Researcher: The target is a phosphohydrolase from Oscillatoriaceae.

Target sequence: MTITGYTRMDTLTKEQWDFTNQCFDELVNSLTDRIIKTLLDLRGHKMGSQVDRLEHCLQTATRAFRDGADEEMVVCALLHDIGDDLAPYNHGQVAAAILRPYVSPENAWMIEHHEVFQGYYFQHFIGGDRDERNKFKGHPAFEQTIIFCDRWDQLSFDPNYDTMSLSDFRPMLESVLSHKPMIYQQKDPIK

Starting binder sequence: MKEKDKKIYQKMLMRKYGLTEEDYEIVDEIAAILEERAKDDPLSYFLLYEIIEIYQEGKLKEN

In silico complex, binder last:
């Protein structure tokens, strides 16, 4: 039976909402492909460094991976600058919003604030406070964000680095993104 | 994927699924079989992920 789509939410039937949920499941199942396409759109944008923004993301993920970081952290590194093109003034917030349903609160926080921590490497050149990150001392993710920026992010502009491919990361990305957030899971059945 | 990175990936998956060092030899043997059968097909890494998950599920059911 064909379901006629709703035109207002205050007239929804259960059958219409069930169909909407099926469409939502299809959207979720193709998320990895859309994320990969968005990462590929970062190609060619060097922004003054010797590598483009896709290579930068791949290098950051590769360095974390080779340091023995867990799968969630590697995927955070891979996606950390995914917002560069669409949200140049708040790309950390975009990346964190994408990741937040699938990663720990500490990892989401780290990605959201990594720009402030990266300021350690350049703010003194432009009259800013390179130590602004110290406002966050005591936060559970403070030390891991220092490490993320120091060991993986700020180093990832090397055109000679032996960087893993995007296809090498796809299984890890699919694994992290396939976790269904609790808010969309069916609650305990009514018994 | 380079050989050194394959070993890192195997360790990462084993840590994720709580597998121990005694399981390394079995996982490494499975990975070698997949690589030989798939030849240079990069899909062998996707298969390794799935096989480790099945192995871990089977190991838990034994206990």
């Amino acid at each position: 039976m064909t379901i006629t789509g709703y035109t207002r939410m205050d007239t929804l039937t259960k059958e219409q909402w069930d169909f909407t949920n099926q469409c939502f499941d299809e959207l979720v199942n193709s998320l990895t492909d859309r994320i990969i396409k968005t990462l590929l759109d970062l190609r060619g944008h060097k922004m003054g460094s010797q590598v483009d923004r896709l290579e930068h993301c791949l290098q950051t993920a590769t360095r974390a991976f080779r340091d023995g970081a867990d799968e969630e952290m590697v995927v955070c590194a891979l996606l950390h600058d995914i917002g560069d093109d669409l949200a140049p003034y708040n790309h950390g917030q975009v990346a964190a919003a994408i990741l937040r349903p699938y990663v720990s609160p500490e990892n989401a926080w780290m990605i959201e604030h990594h720009e402030v921590f990266q300021g350690y490497y350049f703010q003194h050149f432009i009259g800013g406070d390179r130590d602004e990150r110290n406002k966050f001392k005591g936060h559970p993710a403070f030390e891991q964000t220092i490490i993320f920026c120091d060991r993986w992010d700020q180093l990832s502009f090397d055109p000679n680095y032996d960087t893993m491919s995007l296809s090498d990361f796809r299984p890890m990305l699919e694994s992290v993104l396939s976790h269904k957030p609790m808010i969309y899971q069916q609650k305990d059945p009514i018994k | 994927m380079k050989e050194k990175d394959k070993k890192i990936y195997q360790k990462m998956l084993m840590r994720k699924y709580g597998l121990t060092e005694e399981d390394y030899e079995i996982v490494d043997e499975i990975a070698a079989i997949l690589e030989e059968r798939a030849k240079d097909d990069p899909l062998s890494y996707f298969l390794l992920y799935e096989i480790i998950e099945i192995y871990q599920e089977g190991k838990l059911k034994e206990n």

Modeller: Every structure and binding effect here is computed, not measured.

Researcher: The first design changes the binder's lysine 4 to glutamate and aspartate 5 to tyrosine, both in helix 1. Lys4 sits near the target's like-charged Arg66, while Asp5 forms a salt bridge with that arginine and rests against target Phe65 and Met164. Could the pair cost the binder some of its grip?

Modeller: Yes, the predicted grip loosens sharply, and no reliable bound arrangement emerges. Glutamate should suit a nearby arginine, so losing the Asp5 salt bridge is the likelier cause, though the two effects can't be separated.

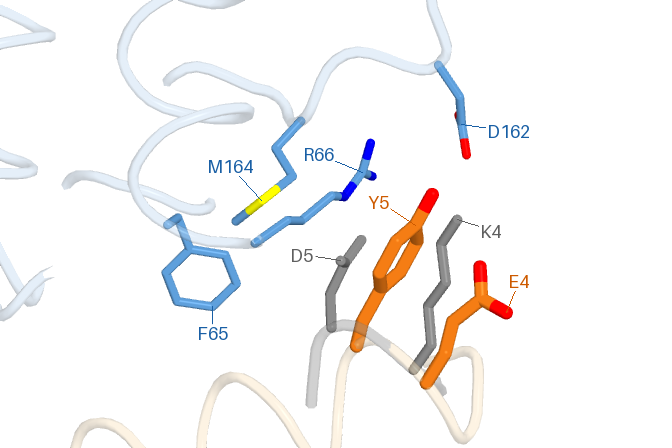
Lysine 4 to glutamate and aspartate 5 to tyrosine, overlaid on the earlier pose, with old side chains gray, new ones orange, and target Phe65, Arg66, Asp162 and Met164 blue. Dashes in these pictures mark polar contacts in a single prediction; only those that persist from model to model count as bonds in the text.

Researcher: At the same two sites, does changing lysine 4 to phenylalanine and aspartate 5 to serine reduce the binder's affinity?

Modeller: Yes, predicted affinity falls steeply, and the binder's placement becomes uncertain. Serine is small and polar but uncharged, which suggests that avoiding bulk at position 5 isn't enough. Phenylalanine may also contribute.

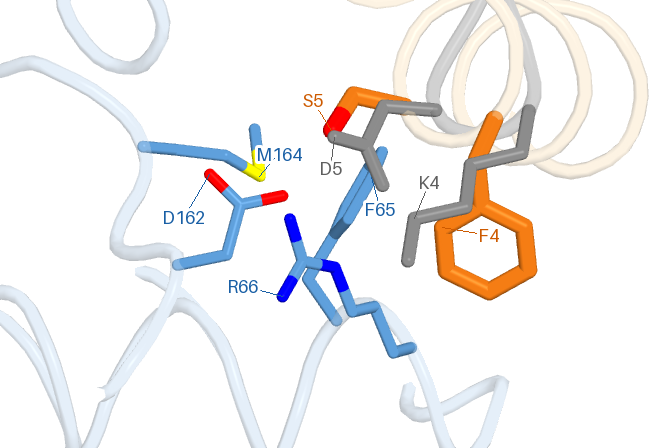
Lysine 4 to phenylalanine and aspartate 5 to serine, overlaid on the earlier pose beside target Phe65 and Arg66.

Researcher: Binder Met1 lies against target Asp168. Is methionine 1 to tryptophan, with aspartate 5 to valine, a gain-of-affinity combination?

Modeller: No, it greatly reduces computed affinity, leaving no trustworthy complex. Lys4 is intact this time, so suspicion grows around the loss of Asp5, although the bulky tryptophan could matter too.

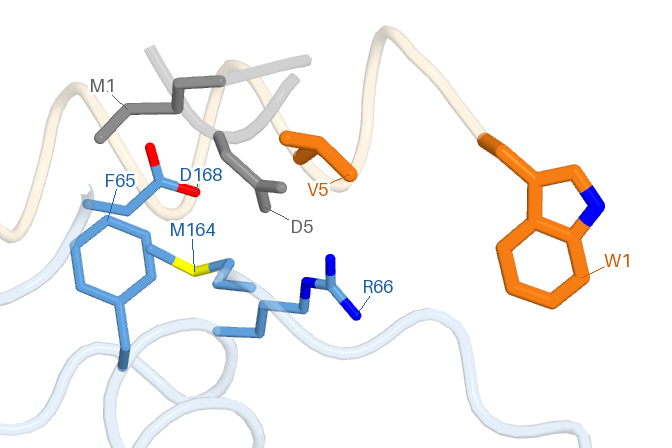
Methionine 1 to tryptophan and aspartate 5 to valine, overlaid on the earlier pose beside target Arg66 and Asp168.

Researcher: Further along helix 1, Ile8 touches target Phe65 and Arg66, and Met12 touches target Phe65, Glu71 and Met172. What happens to binding with isoleucine 8 to alanine and methionine 12 to isoleucine?

Modeller: It likely drops a long way, and the new contacts can't be assigned. Alanine removes hydrophobic surface, and branched isoleucine lacks methionine's flexible reach. Either could spoil the fit around Phe65.

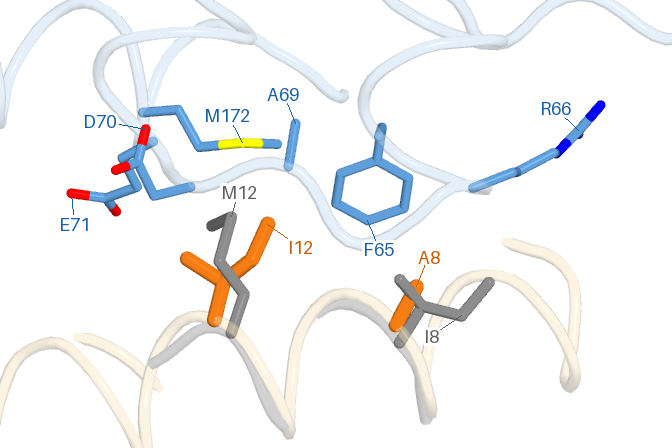
Isoleucine 8 to alanine and methionine 12 to isoleucine, with target Phe65, Arg66, Glu71 and Met172.

Researcher: Tyr9, on the same helix, leans on target Phe65 and Met172. Could tyrosine 9 to leucine cost some grip?

Modeller: No, the modelled grip stays about as before. Leucine keeps Phe65 but loses Met172, and binder Tyr49 loses its contact and hydrogen bond with target Ser175. Hydrophobic cover for Phe65 may be sufficient here. The substitution isn't kept.

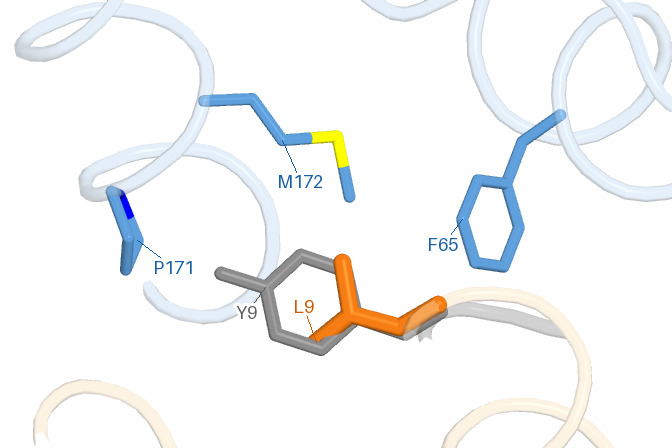
Tyrosine 9 to leucine, with target Phe65, Pro171 and Met172.

Researcher: Does isoleucine 8 to valine, shortening the side chain against target Phe65 and Arg66, reduce affinity?

Modeller: No, it leaves predicted affinity about as is. Valine still reaches Phe65, so the lost Arg66 contact seems dispensable. The starting binder remains the best design so far.

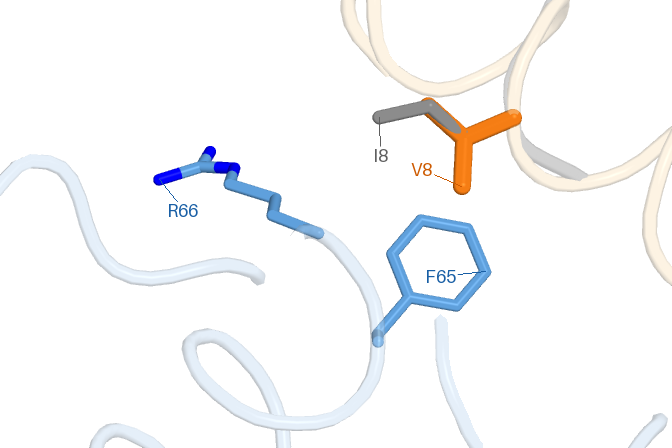
Isoleucine 8 to valine, with target Phe65 and Arg66.

Researcher: Is aspartate 5 to leucine alone, replacing the salt-bridge partner of target Arg66, a gain-of-affinity substitution?

Modeller: No, expected affinity drops greatly, with no dependable binding position. This isolates Asp5. Leucine could in principle suit target Phe65 and Met164, but it can't pair with Arg66, so the negative charge is probably what matters.

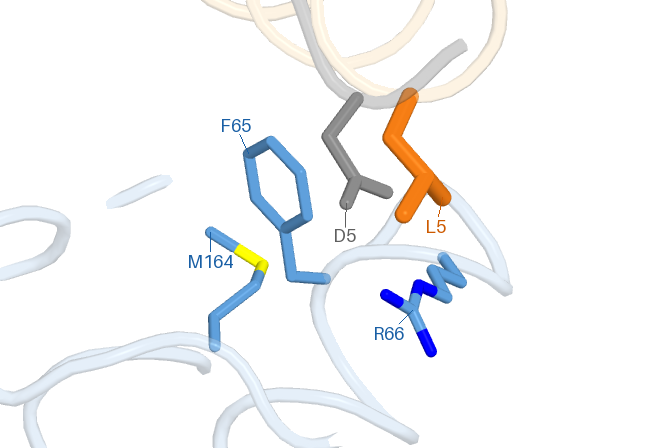
Aspartate 5 to leucine, overlaid on the earlier pose beside target Phe65, Arg66 and Met164.

Researcher: Binder Lys4 neighbours target Arg66, and Tyr45, in a binder loop, only grazes target Asp168. What happens to binding with lysine 4 to valine and tyrosine 45 to histidine?

Modeller: It likely stays put, and neither is kept. Val4 has no lasting target contact, His45 meets target Pro171, and binder Lys2 stops resting against target Asp162. Any relief of charge repulsion appears small or offset.

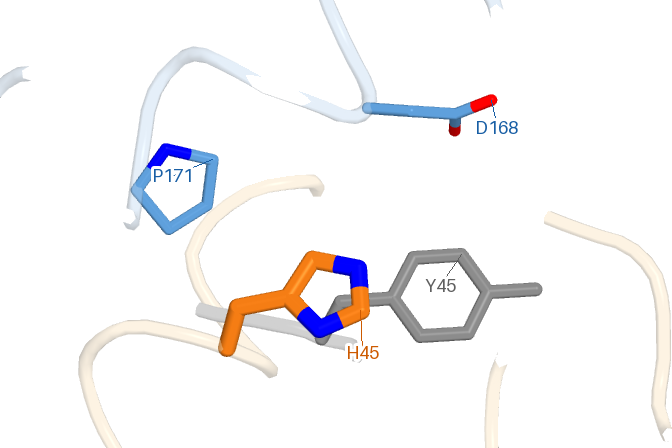
Tyrosine 45 to histidine, with target Asp168 and Pro171.

Researcher: Back beside target Phe65 and Arg66, could isoleucine 8 to methionine loosen the binder's grip?

Modeller: No, the predicted grip is much the same, so Ile8 stays. Methionine touches only Phe65. Binder Phe46 gains contact with target Glu174, while binder Tyr49 meets target Glu71 and loses its hydrogen bond to target Ser175. Position 8 seems to accept several hydrophobic shapes.

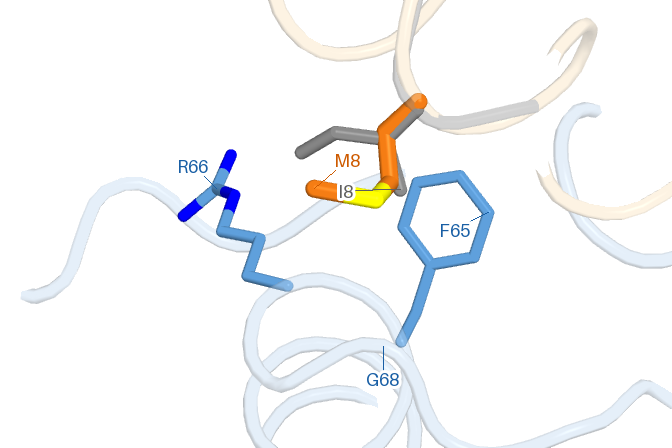
Isoleucine 8 to methionine, with target Phe65, Arg66 and Gly68.

Researcher: In helix 1, Arg15 just brushes target Gly68. Does arginine 15 to lysine, with lysine 4 to arginine near target Arg66, reduce affinity?

Modeller: No, computed affinity holds roughly level, and neither is carried forward. Arg4 still puts a positive charge near Arg66, and Lys15 has no stable target contact. Both substitutions preserve charge, which probably explains the indifference.

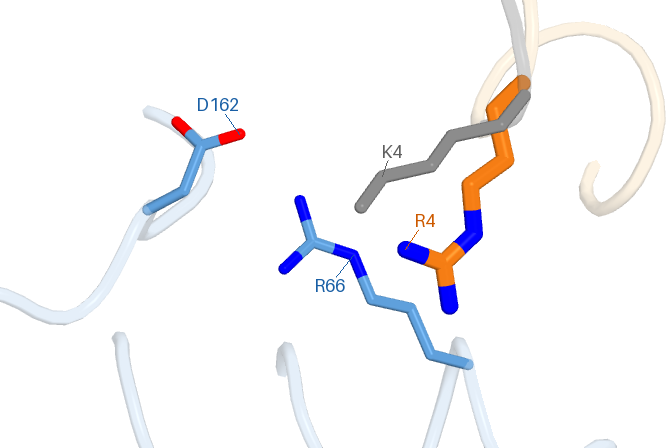
Lysine 4 to arginine, with target Arg66 and Asp162.

Researcher: Binder Lys16 makes a salt bridge with target Glu71 and a hydrogen bond to target Ser175, while binder Tyr9 covers target Phe65 and Met172. Is tyrosine 9 to phenylalanine with lysine 16 to leucine a gain-of-affinity pair?

Modeller: No, predicted affinity is far lower, and the binder finds no convincing placement. Since position 9 tolerates leucine, I suspect the loss of Lys16's polar contacts, but that substitution isn't isolated.

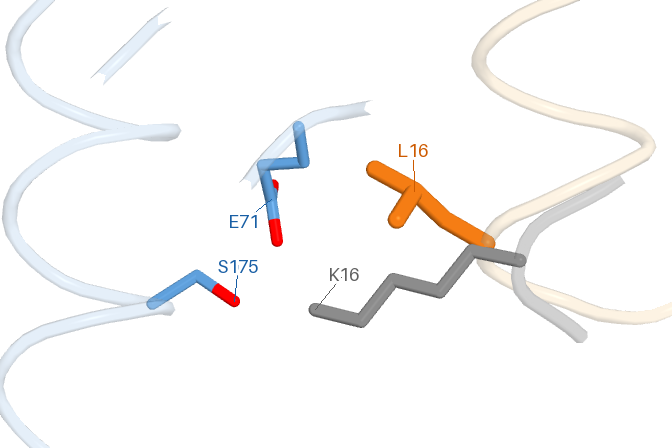
Lysine 16 to leucine, overlaid on the earlier pose beside target Glu71 and Ser175.

Researcher: Leu48, in the binder's helix 3, has no regular target contact. What happens to binding with leucine 48 to valine plus isoleucine 8 to valine, beside target Phe65 and Arg66?

Modeller: It likely goes up, making this the best design so far, and both substitutions carry forward. Val8 keeps Phe65. Binder Phe46 and Tyr49 pick up target Glu174 and Glu71 respectively, and Tyr49 loses its hydrogen bond to target Ser175. Val8 alone is neutral, which points to Val48 or the combination. The contacts don't explain the gain, since the same shifts accompany Met8 without benefit.

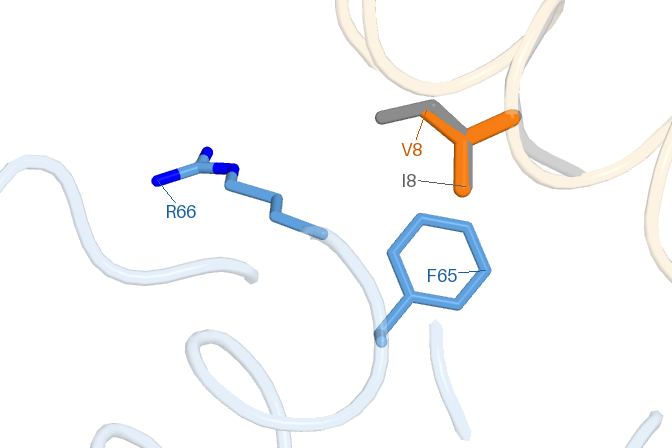
Isoleucine 8 to valine, with target Phe65 and Arg66.

Researcher: In this new design, binder Tyr45 lies against target Arg170 and Pro171, while Lys61 in helix 3 has no firm target contact. Could tyrosine 45 to alanine and lysine 61 to leucine cost some grip?

Modeller: Yes, the modelled grip loosens. Neither new residue holds onto the target, and the missing aromatic ring is the more plausible cause.

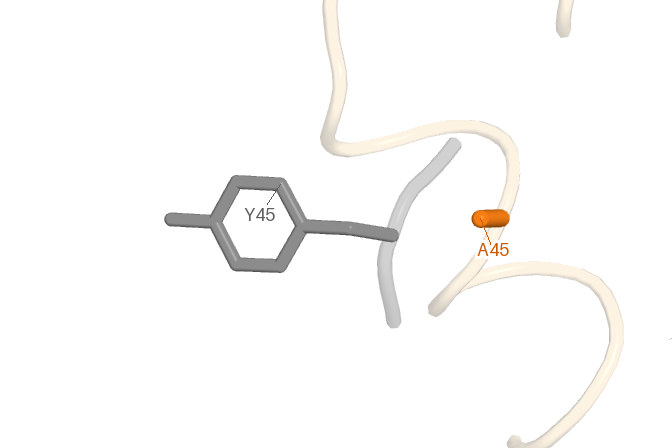
Tyrosine 45 to alanine, with the old binder overlaid on the new pose.

Researcher: Does tyrosine 45 to alanine by itself reduce affinity?

Modeller: Yes, it reduces predicted affinity even with Lys61 intact. Alanine makes no lasting contact, and binder Tyr49 no longer rests against target Glu71. A methyl group is probably too small to replace the ring against target Arg170 and Pro171. Tyr45 stays.

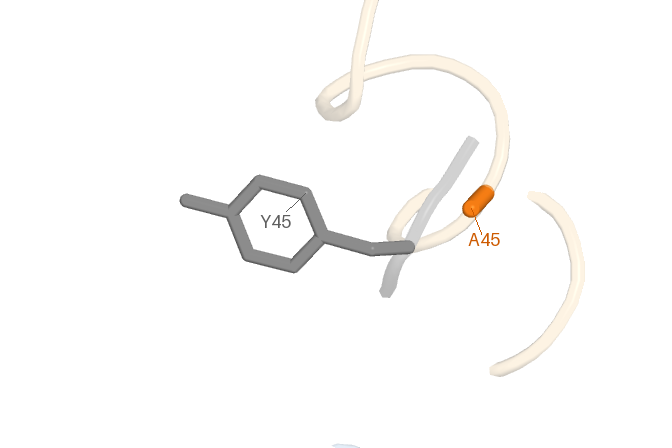
Tyrosine 45 to alanine, with the old binder superimposed on the new pose.

Researcher: Leu47, in the same binder loop, has no consistent target contact. Is leucine 47 to tyrosine a gain-of-affinity substitution?

Modeller: Yes, predicted affinity improves, and this becomes the best design so far. Tyr47 hydrogen bonds to target Arg170 and lies against target Pro171 and Glu174. Its binder neighbours adjust: Tyr45 leaves Pro171, Phe46 leaves Glu174, and Tyr49 meets Glu174 while losing a hydrogen bond to target Glu71. Tyrosine probably suits this patch by offering both a ring for the proline and a hydroxyl for the arginine.

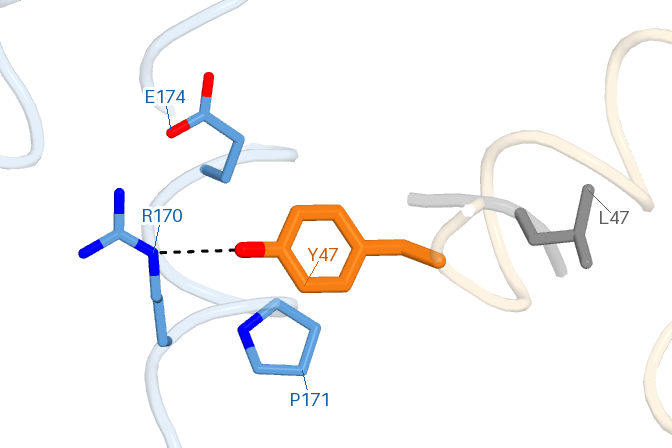
Leucine 47 to tyrosine, with target Arg170, Pro171 and Glu174.

Researcher: Binder Tyr45 now lacks stable target contact, as does Ile26 in helix 2. What happens to binding with isoleucine 26 to leucine and tyrosine 45 to alanine?

Modeller: It likely falls sharply. Neither new residue engages the target, and Tyr47 loses all three partners, although binder Lys16 and Tyr49 add contacts with target Glu71. Tyr45 may help position the loop, or Leu26 may disturb the fold. Neither substitution is kept.

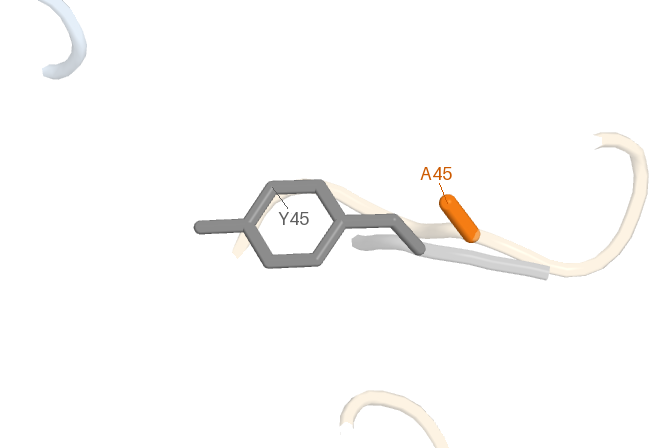
Tyrosine 45 to alanine, with no target residue near enough to draw.

Researcher: Binder Lys16 holds target Glu71 and Ser175, and binder Tyr47 holds target Arg170, Pro171 and Glu174. Could lysine 16 to arginine and tyrosine 47 to isoleucine cost some grip?

Modeller: Yes, the computed grip loosens greatly. Arg16 preserves both polar contacts, but Ile47 keeps none of tyrosine's. Binder Tyr45 returns to Pro171, and binder Tyr49 leaves Glu174. Losing the ring and hydroxyl is the likelier cause, though arginine isn't examined alone.

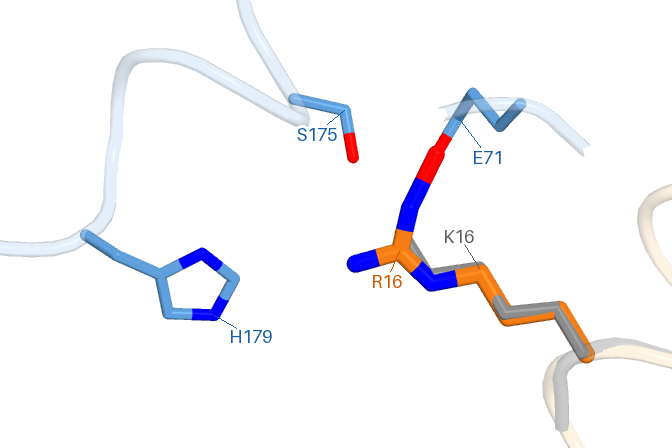
Lysine 16 to arginine, with target Glu71, Ser175 and His179.

Researcher: Which design is best overall?

Modeller: The one combining isoleucine 8 to valine, leucine 47 to tyrosine and leucine 48 to valine. It is predicted to bind far better than the start, with a confidently modelled interface.

Final sequence: MKEKDKKVYQKMLMRKYGLTEEDYEIVDEIAAILEERAKDDPLSYFYVYEIIEIYQEGKLKEN

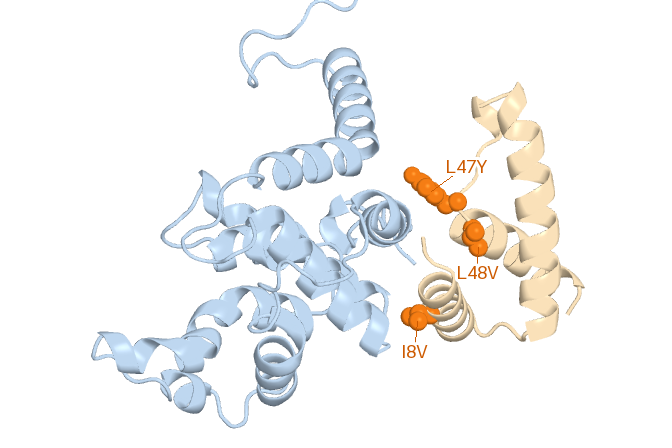
The final complex, with the target pale blue, the binder pale orange and the substituted side chains as orange spheres.

Researcher: What does this target want from a binder?

Modeller: The predictions favor a helix with a hydrophobic face between two charged anchors. Binder Val8, Tyr9 and Met12 cover target Phe65, flanked by Asp5 pairing with target Arg66 and Lys16 with target Glu71. The evidence for aspartate at position 5 is direct, while that for methionine at 12 and a positive charge at 16 comes from paired substitutions. Position 8 accepts valine, isoleucine or methionine, and position 9 accepts leucine.

They also favor tyrosine at binder position 47 against target Arg170, Pro171 and Glu174, alongside Tyr45 and Val48, with Tyr49 against target Glu174 and Ser175. They argue against uncharged residues at position 5 and alanine at 45, and, less certainly, against aliphatic side chains at 16 or 47 and shortening the reach of 8 and 12 together.